# Substitutions in a nanobody modelled against a molybdate-transporting ATPase

The target was a molybdate-transporting ATPase from Cellulosilyticum, or possibly one domain of it. The site combined a largely hydrophobic helical surface with neighbouring loops and strands.

Target sequence: MLKMEGIKKNYGKKQVLKGVDLKIEEGECLGIIGPNGSGKSTLLSIMVGALKPTEGERFIQGKIGYVPQDNALMEELTVKDNLEFWAAAHNKHINEILHTAYFKEVLGLEDMLKEKVKHLSGGMKKRVNIGIALIDDPQYIVLDEPCSALDIIYKNEVIDYLLELKQKGKTIIYTSHSGDEIERLCDRVCILKEGTIIKEAKLAELRTENKECSTFDEMVYRLLA

Starting nanobody (VHH) sequence: QVQLQESGGGLVQPGGSLRLSCAASGLTDYRYVVGWFRQAPGKEREFVAMINWRGGSTDYADSVKGRFTISRDNGKNTVYLQMDSLKPEDTAVYYCAAPYKLRYDGRNGVPFLSWGQGTQVTVSS

All structures and binding outcomes described here were computed, and none came from an assay. Residues are numbered sequentially along each chain, without an antibody numbering scheme.

In the starting model, the binder's CDR3 reached from target V48–K52 across K63–Y66 to F85, W86 and H90, while framework residues covered target M74 and L77. Each round modified the best design so far, called the parent sequence.

## Round 1: N108Y

N108 in CDR3 lay against target K63 and I64 and hydrogen-bonded to the I64 backbone. Given N108Y, binding was expected to diminish, and the parent sequence was kept. The variant could not be placed reliably, so the cause was uncertain, but tyrosine may have been too large to approach the backbone as asparagine did.

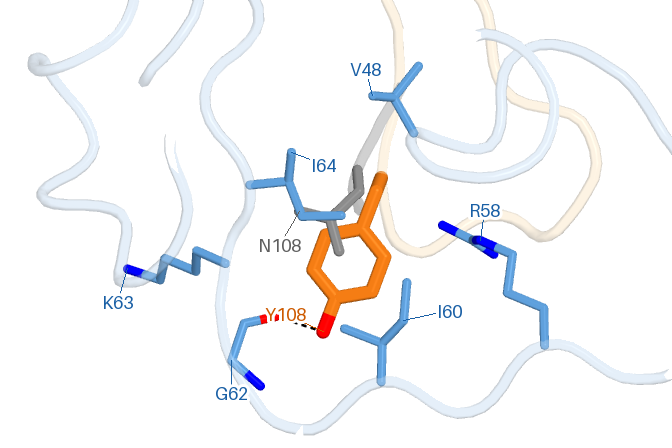
N108Y near target K63 and I64, with the old side chain in gray, the new one in orange and target residues in blue. Dashes in these pictures mark polar contacts in a single prediction; some don't hold up in repeat predictions, and the text doesn't count them.

## Round 2: Y104L + P111S

In CDR3, Y104 contacted target G49, L51 and K52 and shared a backbone hydrogen bond with G49, while P111 rested on target Y66 and W86. Predicted binding under Y104L + P111S was severely impaired, and the pair was dropped. No dependable pose emerged. Removing both rings may have cost packing, but their effects could not be separated.

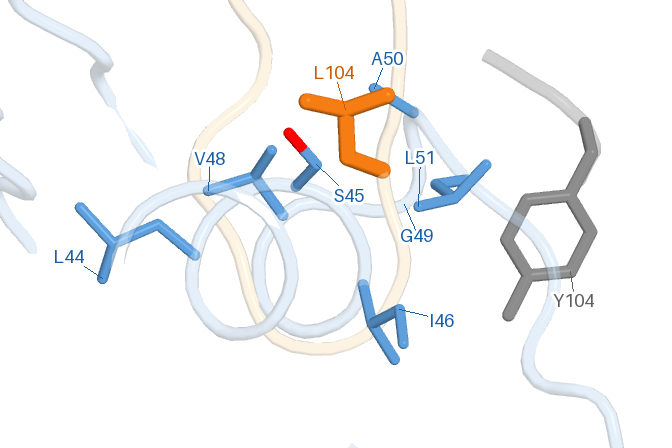
Y104L, with the variant laid onto the earlier design's pose, near target G49, A50 and L51.

## Round 3: Y104F

Y104F removed only the hydroxyl from the ring beside target G49, L51 and K52. Introducing it brought a decline in predicted binding, and tyrosine was retained. The variant's placement was uncertain, and the parent's contacts did not explain the loss, since the hydrogen bond to target G49 used only backbone atoms.

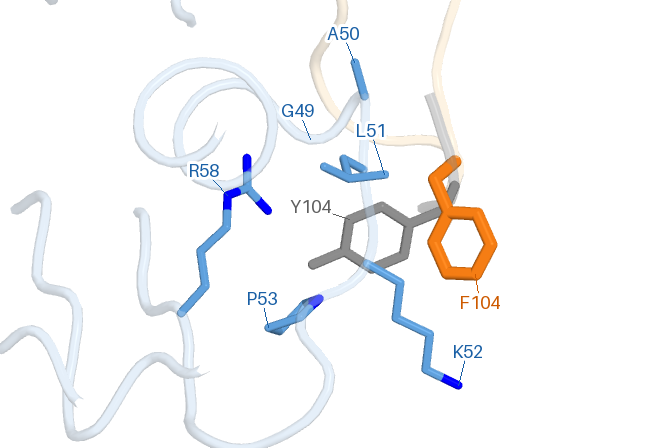
Y104F beside target G49, L51 and K52.

## Round 4: P99I + G109P

In CDR3, P99 sat against target F85 and W86, and G109 made a backbone hydrogen bond with target V48. The consequence of P99I + G109P was greatly strengthened binding in the model, and this variant became the parent sequence.

I99 kept both aromatic contacts and added target M74 and A89. P109, lacking a backbone NH, only grazed target V48. Binder V110, P111 and F112 gained contacts with target I64, H90 and A50, respectively, while the hydrogen bonds to target G49 and I64 disappeared. Fuller hydrophobic packing, a stiffer loop or both may have been responsible.

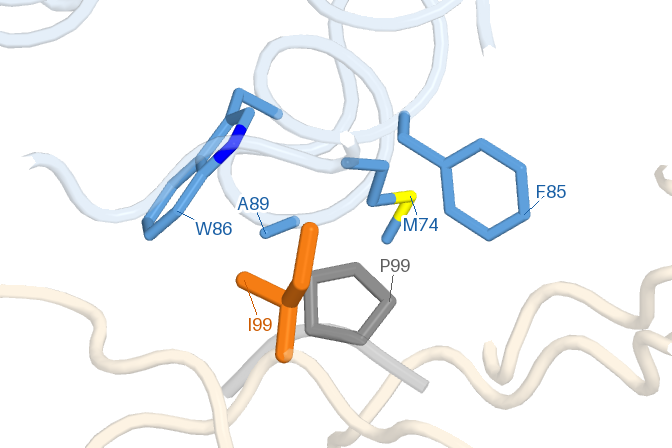
P99I among target M74, F85, W86 and A89.

## Round 5: G35Y + N52K

G35 in CDR1 scarcely reached target F85, and N52 in CDR2 only brushed target A88 and N91. With G35Y + N52K, predicted affinity fell far below that of the parent sequence, and neither was kept.

Y35 contacted target M74 and F85 and hydrogen-bonded to the F85 backbone, while binder K52 remained peripheral. Binder M50 lost target F85, and R54 lost target N91. The larger side chains may have displaced existing packing.

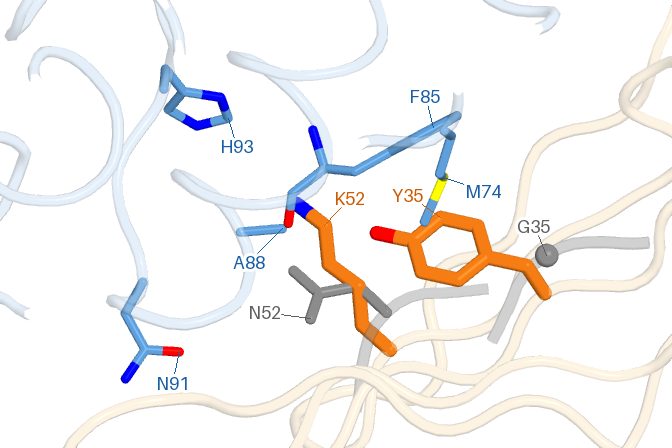
G35Y + N52K near target M74, F85, A88 and N91.

## Round 6: P111L

P111 now lay against target W86 and H90. Given P111L, the model predicted weaker binding, so proline stayed. Leucine kept both contacts and added target A89, but binder K101 lost its packing and hydrogen bond with target H90. Proline's compact ring may have held CDR3 in a shape that supported that interaction.

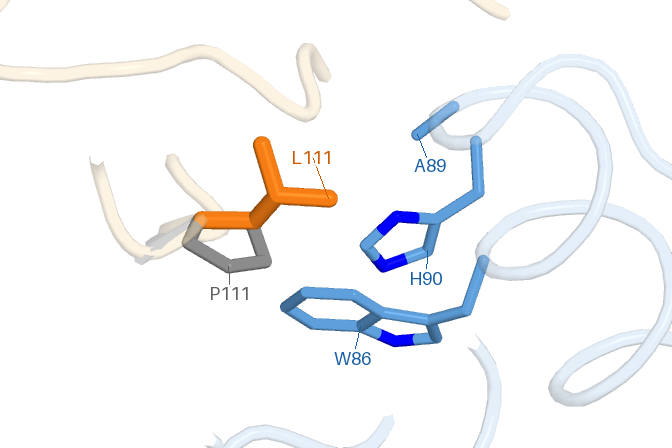
P111L beside target W86, A89 and H90.

## Round 7: F112H

F112 in CDR3 covered target A50 and Y66. Computed binding under F112H was strongly impaired, and the substitution was discarded. Histidine retained only A50, and binder K101 again lost target H90. A smaller, more polar ring probably suited this hydrophobic patch poorly.

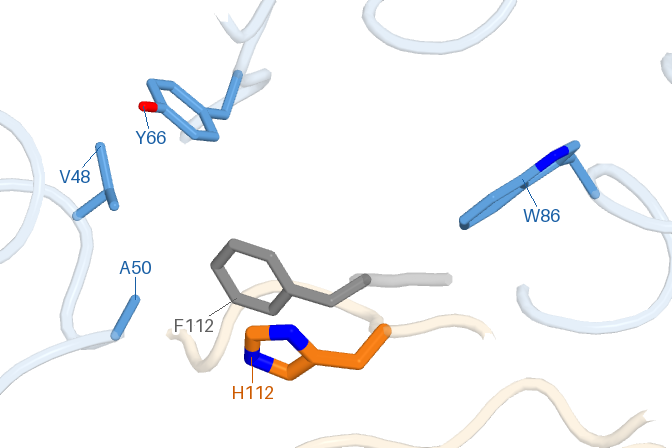
F112H near target A50 and Y66.

## Round 8: N108A + P111G

N108 now contacted target I60 and K63 and hydrogen-bonded to the target G62 backbone, while P111 met target W86 and H90. Introducing N108A + P111G produced a steep decline in predicted binding, leaving the parent sequence in place.

A108 touched target I64 without a hydrogen bond, and G111 hardly reached target W86. The missing polar anchor, reduced packing and a more flexible loop could each have contributed.

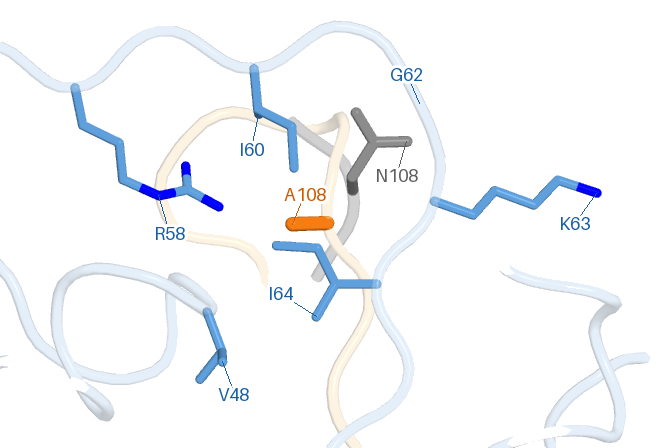
N108A near target I60, G62, K63 and I64.

## Round 9: W53P + F112I

W53 in CDR2 leaned on target N91, and F112 on target A50 and Y66. With W53P + F112I, predicted affinity stayed about level with the parent sequence, which was retained.

P53 met target A88, and I112 kept only target A50. Histidine had also lost target Y66, so nonpolar character at binder position 112 may have mattered more than that contact. Compensation by W53P could not be excluded.

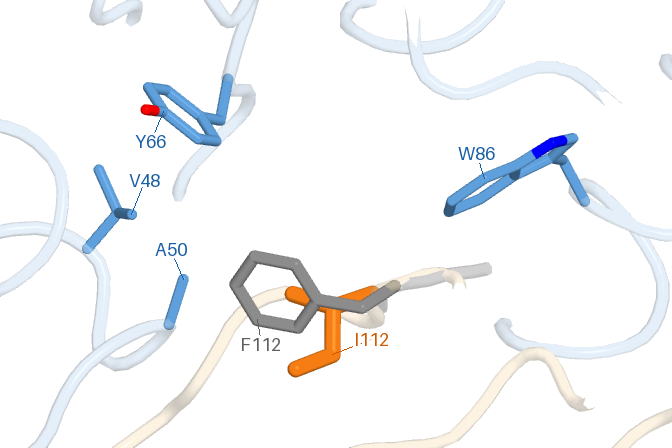
F112I near target A50 and Y66.

## Round 10: V33Q

V33 in CDR1 sat against target A88 and A89. Given V33Q, binding was expected to be much weaker, and valine was kept. Glutamine contacted target F85 and A88, while binder F47 lost target F85. A longer, polar side chain was probably a poor match for this close, nonpolar surface.

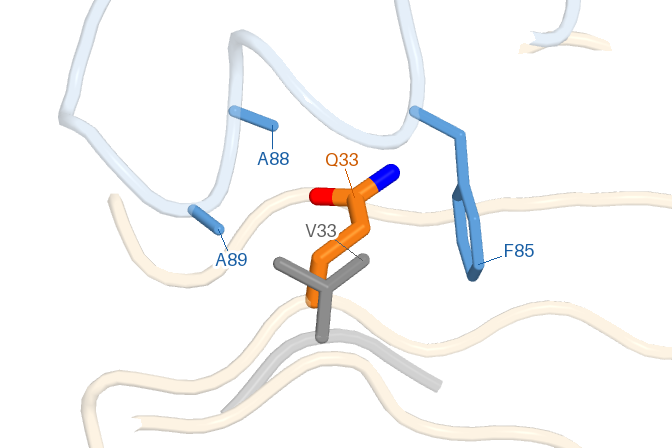
V33Q beside target F85, A88 and A89.

## Round 11: L113Y

L113 in CDR3 contacted target M74 and W86. Modelled binding under L113Y was severely impaired, and leucine stayed.

Tyrosine added target A72 and L73, including a hydrogen bond to the L73 backbone. However, binder F37, F47 and V110 lost target M74, F85 and I64, respectively. The bulky ring seemed to gain its contacts at the expense of the wider interface.

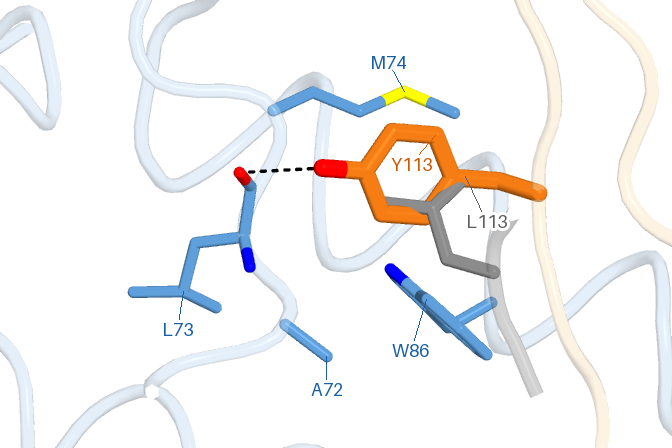
L113Y among target A72, L73, M74 and W86.

## Round 12: V34S

V34 in CDR1 had no persistent contact with the target. Introducing V34S gave an improvement in predicted binding, and the variant became the parent sequence.

Serine likewise stayed out of the interface. Binder F47 gained target L77 and R54 hydrogen-bonded to target N91, while F37 lost target F85 and E44 lost a salt bridge to target K116. The benefit was presumably indirect, perhaps a small repositioning of neighbouring residues.

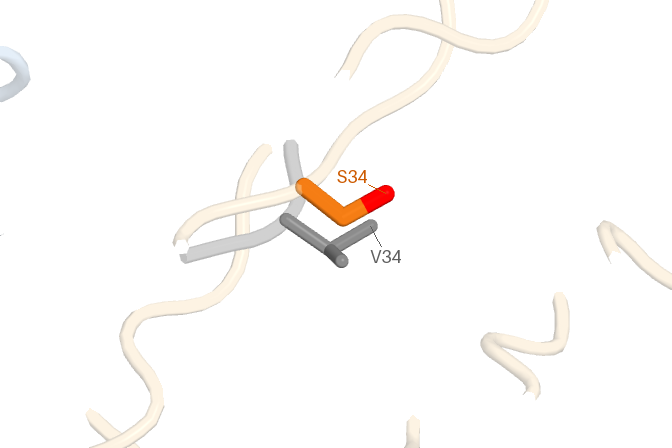
V34S, with no target residue close enough to be drawn.

## Round 13: V110A

V110 in CDR3 nestled among target V48, I64 and Y66. The predicted consequence of V110A was weakened binding, and it was not adopted. A110 formed a backbone hydrogen bond with target V48 but lost the side-chain packing, suggesting that a methyl group underfilled this hydrophobic patch.

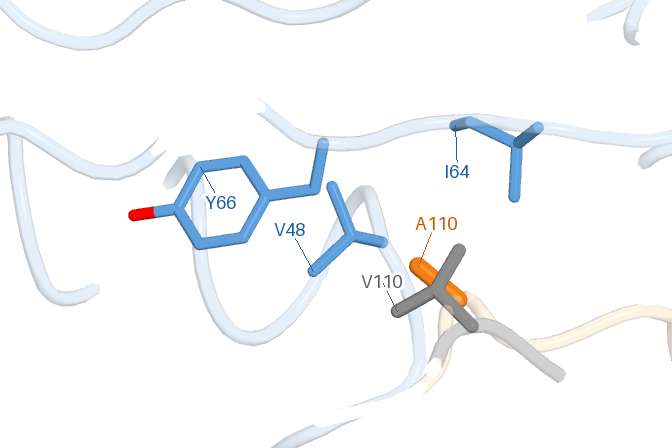
V110A among target V48, I64 and Y66.

## Round 14: I99V + L113Y

I99 lay against target F85 and W86, and L113 against target A72, L73 and W86. With I99V + L113Y, computed affinity dropped far below that of the parent sequence, which was kept.

V99 preserved both aromatic contacts. Y113 again hydrogen-bonded to the target L73 backbone, and binder F37 again lost target M74. Tyrosine was the likelier cause, given its effect alone in round 11, and the contribution of I99V remained unresolved.

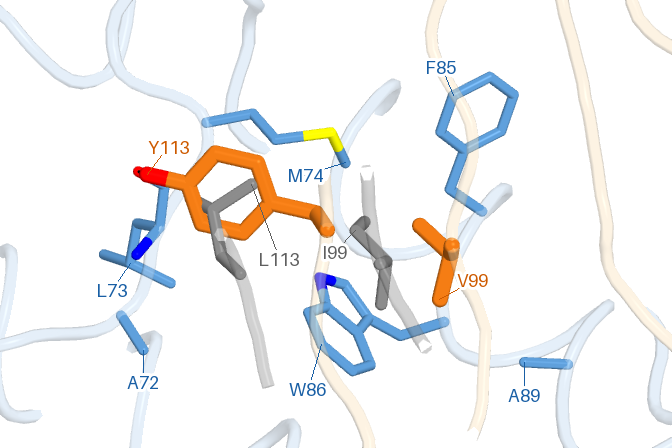
I99V + L113Y near target L73, M74, F85 and W86.

## The final design: V34S + P99I + G109P

The best design came from round 12 and was predicted to bind far better than the starting nanobody, with a confidently modelled interface.

Final sequence: QVQLQESGGGLVQPGGSLRLSCAASGLTDYRYVSGWFRQAPGKEREFVAMINWRGGSTDYADSVKGRFTISRDNGKNTVYLQMDSLKPEDTAVYYCAAIYKLRYDGRNPVPFLSWGQGTQVTVSS

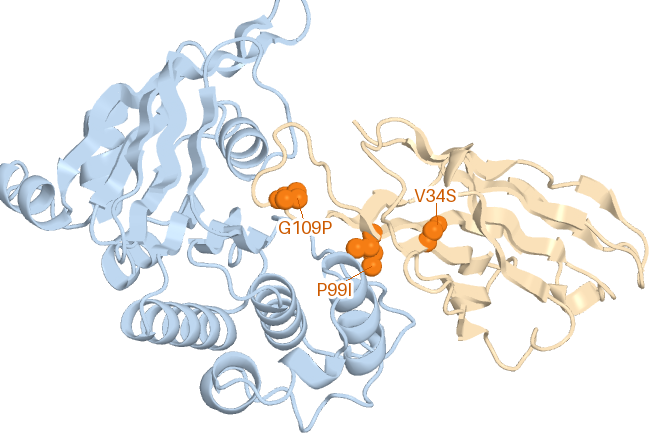
The final complex, with the target in pale blue, the binder in pale orange and the side chains changed by V34S + P99I + G109P as orange spheres.

## What the predictions favored

The predictions favored a closely fitted hydrophobic CDR3: I99 on target F85 and W86, V110 on target V48, I64 and Y66, P111 on target W86 and H90, a nonpolar residue at 112 over target A50, and L113 on target A72, L73 and W86. I99 and P109 were favored as a pair. In CDR1, small nonpolar V33 suited target A88, and S34 appeared to help indirectly.

Polar contacts bordered this core. Binder N108 hydrogen-bonded to the target G62 backbone, and Y104, beside target K52, was preferred over phenylalanine in the starting design. Binder E44, R54, K101 and D105 paired with target K118, N91, H90 and R58, respectively, although none was varied.

The models disfavored polar replacements at binder positions 33 and 112, trimming V110, replacing P111, and tyrosine at 108 or 113. Added contacts were a poor guide to predicted affinity when they came with the loss of established ones elsewhere.